The site on this histidine kinase from Bradymonadales poses a problem of mixed chemistry. Its helices expose a long strip of aliphatic and aromatic side chains, bordered by charged residues and loops. A binder has to cover the nonpolar surface while accommodating the polar groups around it.

The target sequence, which may represent a single domain, is: MIEASELMTGNPERADVTDPLREVIRKLIELDVRHLPIVENNELVGMISDRDLQGLMVPDGSDLEVMRLSDPRFDQSVSSVMQGDVISVHPETNINDVIELMIDQKIGAVPVVDPITGTLVGIVSYVDVIREARDYFSGESVGAP

The starting binder, a 68-residue miniprotein, is: SQKEELEELLRYFDRESKKVENADDFFALIARMKEKMKKVNLSEDDEFEIIEAMLKLFRELYARMQSQ

Computed backbone of the complex, before any changes:
């Protein structure tokens, strides 16, 4: 059975809980990702996504990209907007449980944490799930219904 | 609009998923969906509706392979 440790991106990109929101937004753009785990001393303490940022954007027709980076509201720490009660899995969590969690919680990426220390060790996205399955099931018949 | 584009993608996926007969068909469909999603600037919530459909199909197929 495939486990989260086999699916995950190890040592994932992250932000610190004290990072200003401006730097977190810059990371999301530069890395071309929709989600970024937030840590404090390597322990997972939050998650931020495009959804969390929607309330901060004001689509008024101005040059929004320049205004967002220079606007003082983006000096606040990511902790002010992040999701602090983060849904996560462990390295030994099987692929079926990861899929069910993604569906039930409506999330496309799940952090993986060490069950003893709470340390962020990976992240599993729906792309990772599908890509890994391709490696396992390429050429397999899945049957007609 | 983004809503209309989402509905077109979901209808496309629903139609094409019924044609999946093997793993190669499934992964080809997923690759096409990812390319189509890149061309449409969907919100995270709208994108997840498509992701959810793909995950549900995958879960069904994976369960069949495990039971064999």
């Amino acid at each position: 059975m495939i486990e989260a440790s086999e699916l995950m991106t190890g040592n994932p990109e992250r932000a610190d809980v004290t990072d200003p929101l401006r730097e977190v937004i810059r990371k999301l753009i530069e890395l071309d990702v929709r989600h970024l785990p937030i840590v404090e001393n390597n322990e997972l303490v939050g998650m931020i996504s495009d959804r969390d940022l929607q309330g901060l954007m004001v689509p008024d027709g101005s040059d929004l990209e320049v205004m967002r980076l220079s606007d003082p509201r983006f000096d606040q720490s990511v902790s002010s907007v992040m999701q602090g009660d983060v849904i996560s899995v462990h390295p030994e969590t099987n692929i079926n449980d990861v899929i069910e969690l993604m569906i039930d919680q409506k999330i496309g990426a799940v952090p993986v944490v060490d069950p003893i220390t709470g340390t962020l060790v990976g992240i599993v996205s729906y792309v990772d799930v599908i890509r890994e399955a391709r490696d396992y099931f390429s050429g397999e018949s899945v049957g007609a219904p | 609009s983004q809503k209309e584009e989402l509905e077109e993608l979901l209808r496309y996926f629903d139609r094409e998923s019924k044609k999946v007969e093997n793993a190669d068909d499934f992964f080809a469909l997923i690759a096409r969906m990812k390319e189509k999603m890149k061309k449409v600037n969907l919100s995270e919530d709208d994108e997840f509706e498509i992701i959810e459909a793909m995950l549900k199909l995958f879960r069904e197929l994976y369960a069949r392979m495990q039971s064999q």

All structures and effects on binding described here are computed, not measured.

The binder's third helix lays F48, I51, L55, F58 and Y62 along the strip, and its second helix adds F27. Near the start of the third helix, E44 and D45 pair with target R51, and E47 with target R34. Each mutant is compared with the baseline, the best design so far, and all mutations are in the binder.

## Mutant 1: E47→V and M65→F

Together, E47→V and M65→F sharply reduce predicted target engagement. They remove the salt bridge to target R34 and put a rigid ring where methionine lay against target F137 and E140. The mutant cannot be placed reliably on the target, and neither mutation can be singled out.

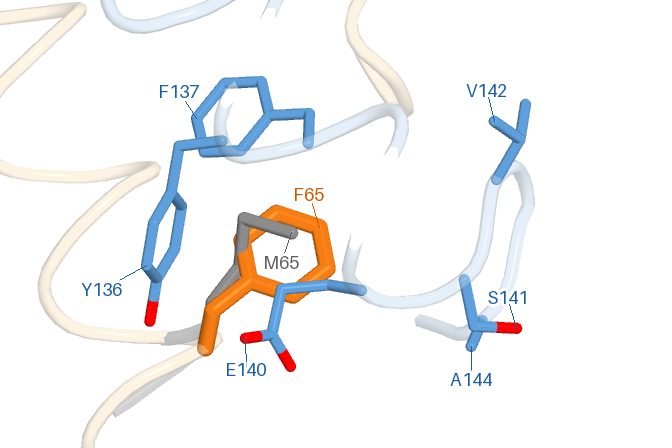
M65→F near target Y136, F137 and E140, with the old side chain gray, the new one orange and target residues blue. Dashes in these pictures mark polar contacts in a single prediction; a bond that most other predictions lack is treated as absent in the text.

## Mutant 2: F48→L

F48→L is predicted to make the binder hold less tightly. The ring spans target loop residues K106, I107 and G108, whereas leucine reaches only I107. A new salt bridge from binder E52 to K106 apparently cannot make up for the smaller footprint.

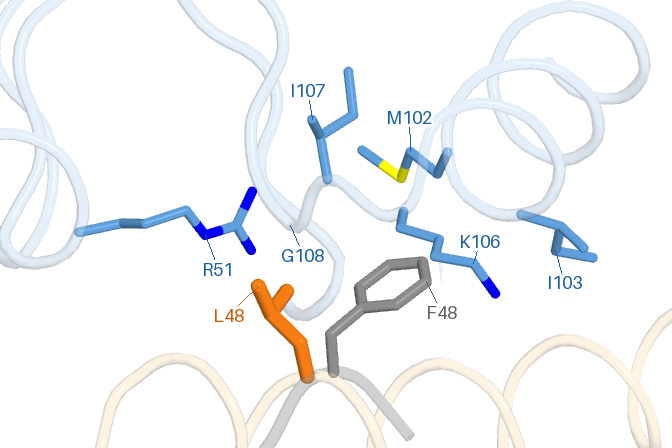
F48→L beside target K106, I107 and G108.

## Mutant 3: E44→P and F48→M

With E44→P and F48→M, predicted affinity is retained. Methionine, long and flexible, covers the same loop residues as phenylalanine, suggesting that reach matters here. Proline exchanges the polar bonds of E44 for close contact with target D50, R51 and Q54.

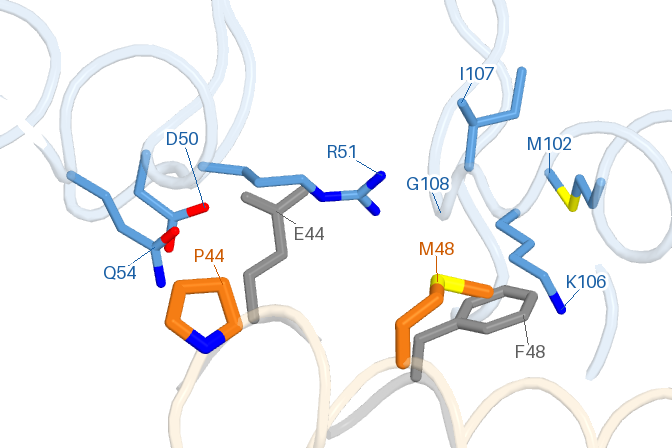
E44→P and F48→M with target R51, Q54, K106 and I107.

## Mutant 4: E21→R

The predicted effect of E21→R is neutral. Both residues only graze the target's tail around S141 to G143, so the charge reversal probably has little to act on.

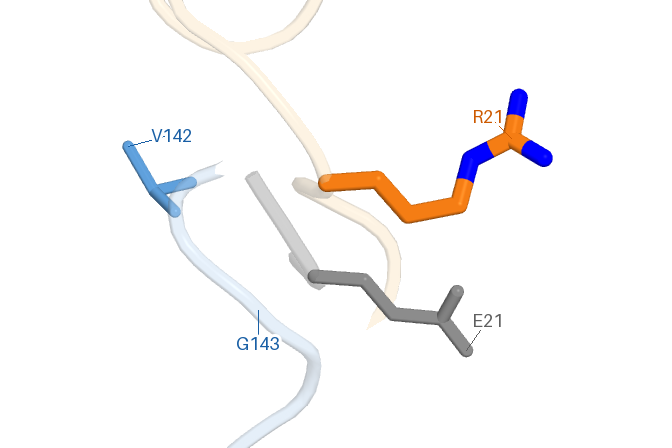
E21→R near target V142 and G143.

## Mutant 5: F27→L and E47→D

F27→L with E47→D leaves modelled engagement comparable to the baseline. Leucine keeps target I130, A133 and R134 but loses F137, while binder F26 gains A133. The shorter aspartate no longer bridges to target R34. The two effects could be small or could cancel.

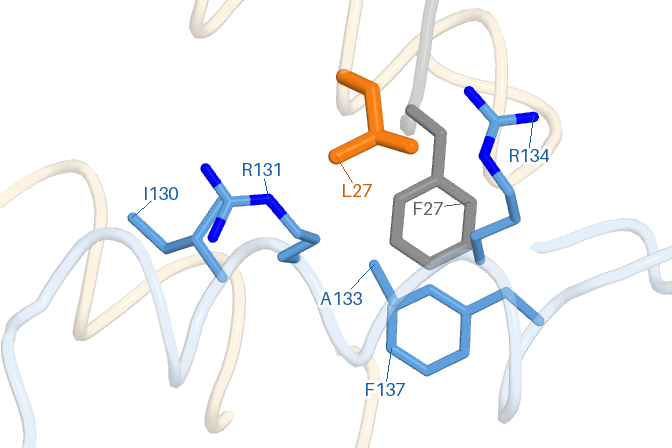
F27→L among target I130, A133, R134 and F137.

## Mutant 6: E44→P

With E44→P alone, the binder is expected to stick just as before. It gives up hydrogen bonds to target H35, S49 and R51 and a salt bridge to R51, resting instead against R51 and Q54. Those bonds may be worth little net of desolvation, and proline is often tolerated in a helix's first turn.

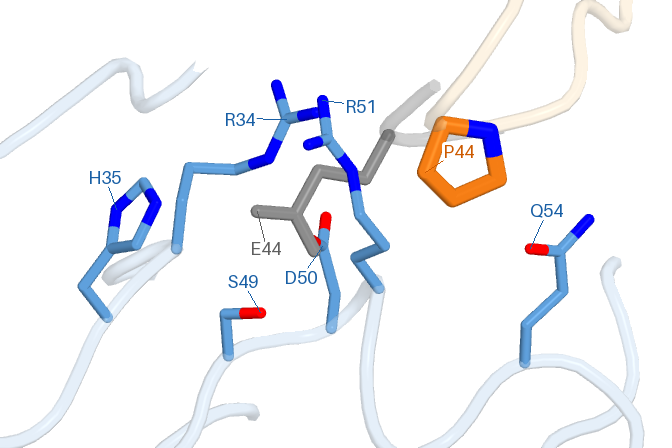
E44→P near target H35, S49, R51 and Q54.

## Mutant 7: E21→Y and F48→S

Predicted affinity is greatly diminished by E21→Y with F48→S, and no dependable bound arrangement emerges. Serine is too small to cover target K106 to G108 and is the likelier cause, given the tolerance for arginine at 21, but the mutations are not separated.

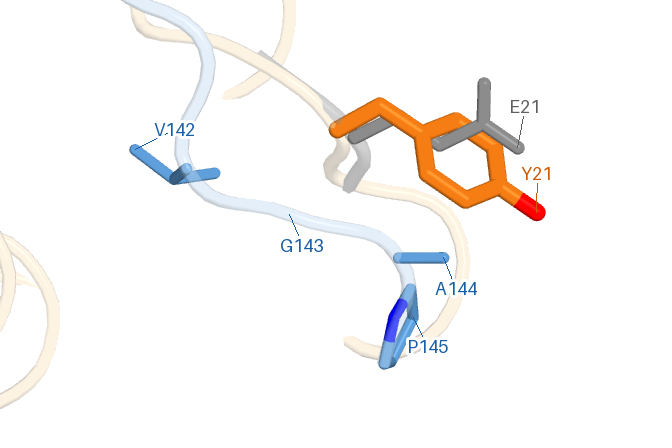
E21→Y near target V142 to P145.

## Mutant 8: L42→E

The computed effect of L42→E is a reduction in binding. This loop residue loses its backbone hydrogen bond to target R34, and binder E44 loses close contact with target R51. Since the original bond uses the backbone, leucine may act indirectly, by holding the loop in shape.

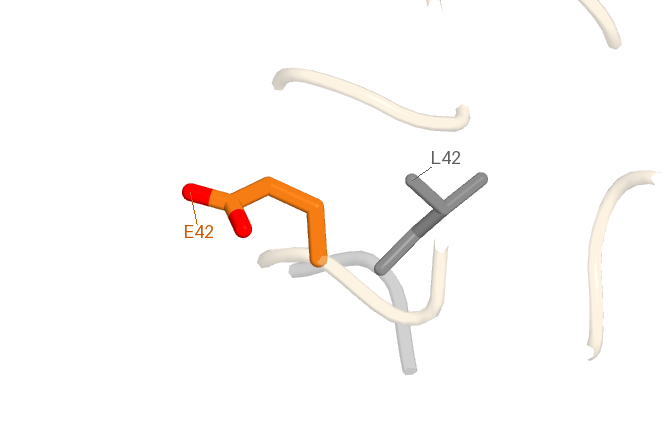
L42→E, with no target residue close enough to be drawn.

## Mutant 9: L55→I

L55→I severely reduces predicted engagement. Leucine nestles among target M102, I103 and Y126, while its isomer yields no trustworthy complex. Isoleucine branches nearer the backbone and favors helices less, so this central position probably demands a particular shape as well as hydrophobicity.

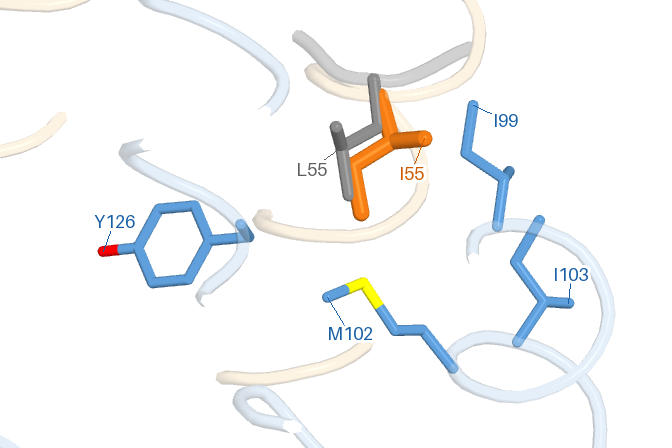
L55→I among target M102, I103 and Y126.

## Mutant 10: F27→L

F27→L alone is predicted to tighten binding, and it joins the baseline. Leucine again loses target F137, but binder F26 gains A133, F58 gains E132, and M54 shifts from Y126 to I130. The smaller residue may let its neighbors settle against the target helix. By comparison, E47→D appears to have offset this gain in mutant 5.

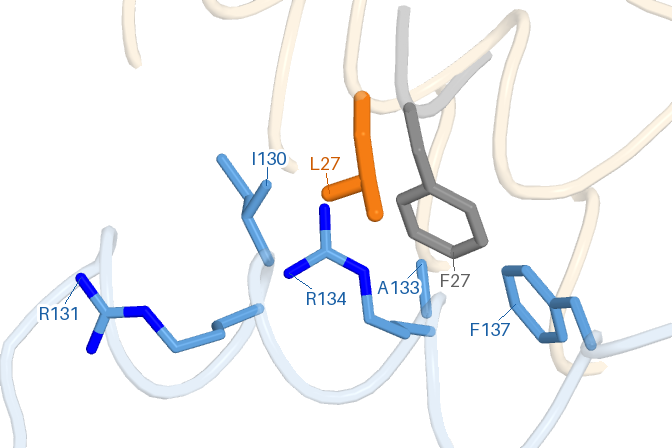
F27→L beside target I130, A133 and R134.

## Mutant 11: E21→H

E21→H retains the predicted affinity. In the new baseline, the backbone of E21 hydrogen-bonds to target S141 and V142. Histidine only brushes the tail, suggesting that these bonds contribute little.

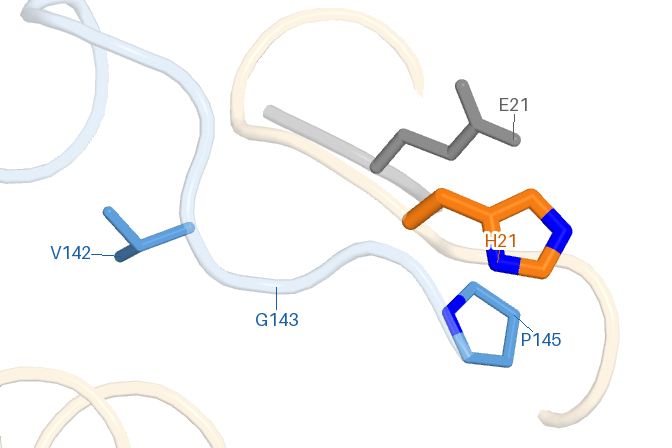
E21→H near target V142, G143 and P145.

## Mutant 12: F48→V

The predicted effect of F48→V is a large reduction. Of target I103, K106 and I107, which the ring now touches, valine keeps only K106, and binder F58 loses I130 and E132. Salt bridges gained by binder D45 and E52 evidently do not replace the nonpolar coverage.

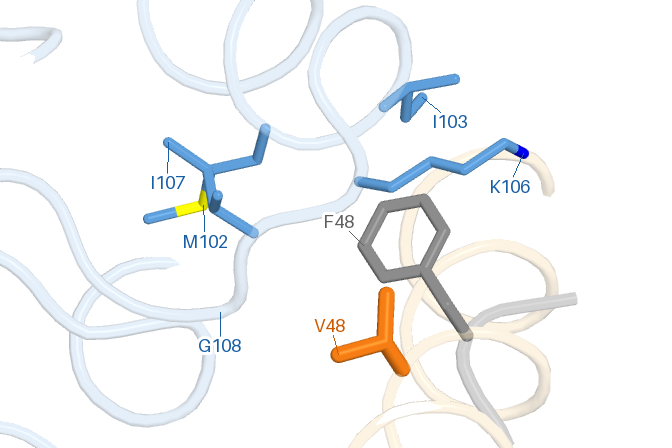
F48→V beside target I103, K106 and I107.

## Mutant 13: E21→Q and L61→M

Modelled engagement is little changed by E21→Q with L61→M. Glutamine makes no lasting contact, and methionine keeps target F137 while releasing V142. Again, the target's tail seems dispensable.

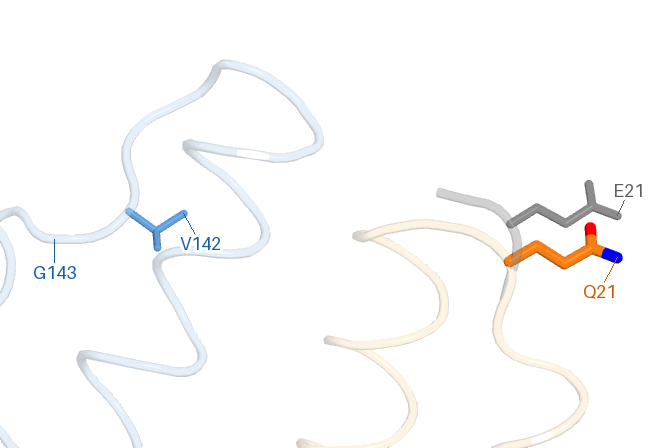
E21→Q near target V142 and G143.

## Mutant 14: E47→L

E47→L is expected to make the binder hold far less tightly. The salt bridge to target R34 disappears, and leucine finds no steady partner. Aspartate also lost that bridge at a smaller apparent cost, on the earlier baseline, so negative charge or polarity may matter in itself. That would also fit valine in mutant 1.

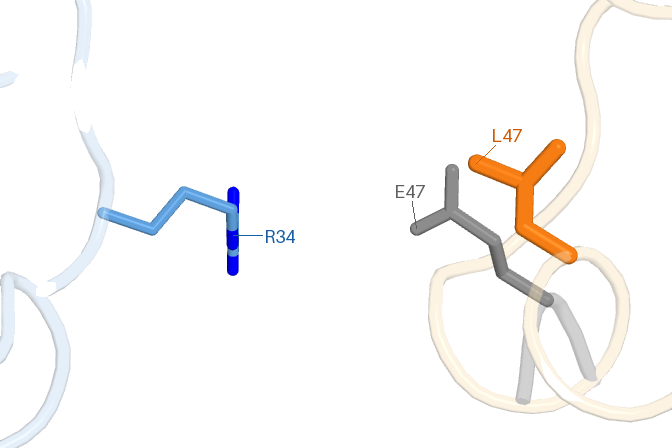
E47→L beside target R34.

## Mutant 15: A23→G and E44→P

Predicted affinity improves with A23→G and E44→P, and both enter the baseline. Alanine rested against target F137, whereas glycine forms a backbone-to-backbone hydrogen bond with it, perhaps because losing the methyl allows a closer approach. Proline keeps contact with target R51. E44→P was neutral earlier, which points toward glycine, but glycine is never tested alone.

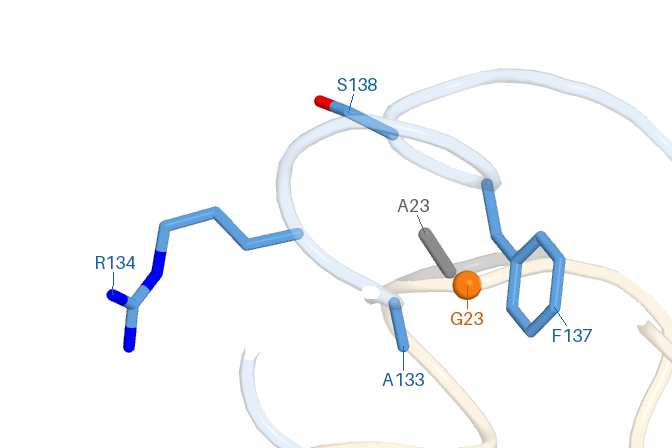
A23→G near target A133, R134, F137 and S138.

## Mutant 16: M54→W

The computed effect of M54→W is an improvement, and it is carried forward. Methionine touches only target I130, while the broad indole reaches both I130 and Y126, plausibly burying more nonpolar surface. Binder Y62 also gains a hydrogen bond to the backbone of target I2.

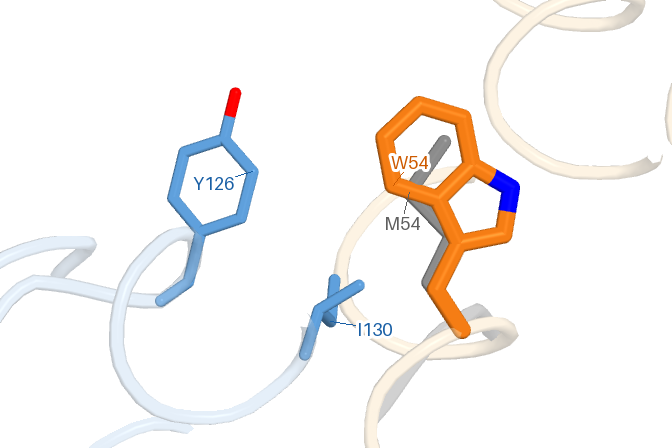
M54→W against target Y126 and I130.

## Mutant 17: F48→H

F48→H reduces predicted engagement. Histidine keeps target K106 and I107, reaches R51 and hydrogen-bonds to the I107 backbone, yet binder P44, E52 and L61 lose contacts. A smaller, polar ring seems a poor substitute here, even with its added bond.

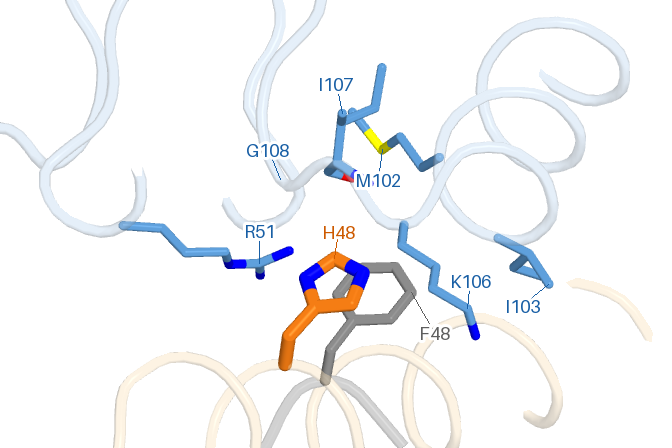
F48→H among target R51, K106 and I107.

## Mutant 18: I30→V

With I30→V, the binder is predicted to hold about as before. Isoleucine by now only skims target I130, as does valine, so the missing carbon probably matters little.

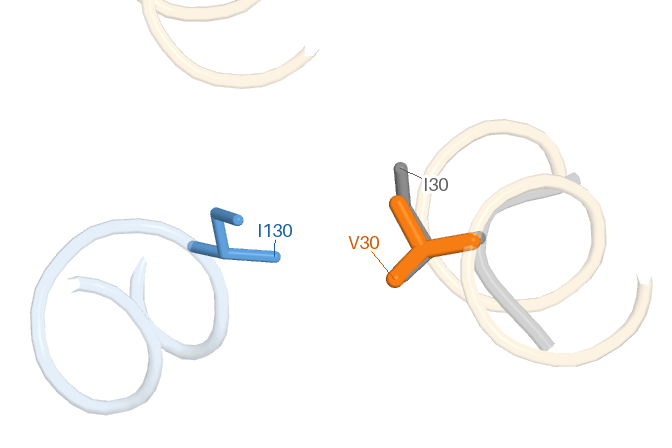
I30→V near target I130.

## What the target wants

The best design is mutant 16, which carries A23→G, F27→L, E44→P and M54→W. Its interface is modelled with confidence, and it is predicted to bind far better than the starting design.

Its sequence is: SQKEELEELLRYFDRESKKVENGDDFLALIARMKEKMKKVNLSPDDEFEIIEAWLKLFRELYARMQSQ

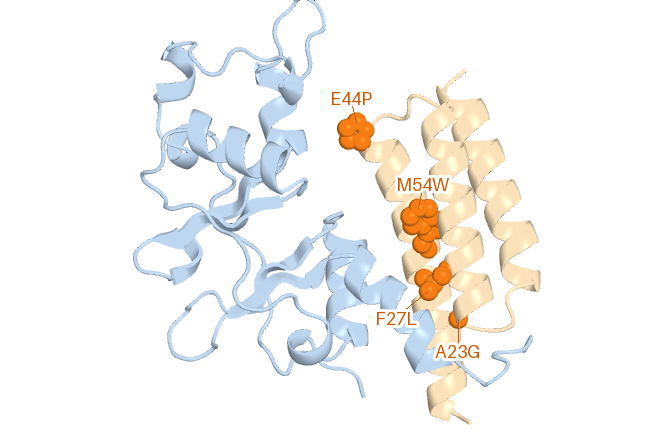
The final complex, with the target pale blue, the binder pale orange and the side chains that differ from the start as orange spheres.

The predictions favor a continuous nonpolar face on the binder's third helix. Position 48 needs a long or broad hydrophobic side chain over target K106 and I107, with phenylalanine or perhaps methionine serving. Position 55 favors leucine against target M102, I103 and Y126, and position 54 favors tryptophan across Y126 and I130. Binder F58 and Y62 make extensive contacts around target I95 and F137, though neither is varied.

On the second helix, the predictions prefer leucine to phenylalanine at 27, and favor glycine at 23 in the company of proline at 44. At the rim, they favor glutamate at 47, facing target R34, and leucine in the loop at 42. Position 21 tolerates several polar residues, and 30 accepts valine.

The changes to avoid are shorter or polar side chains at 48, isoleucine at 55, hydrophobic residues at 47 and glutamate at 42. In these models, extra salt bridges and hydrogen bonds do not compensate for a poorer nonpolar fit.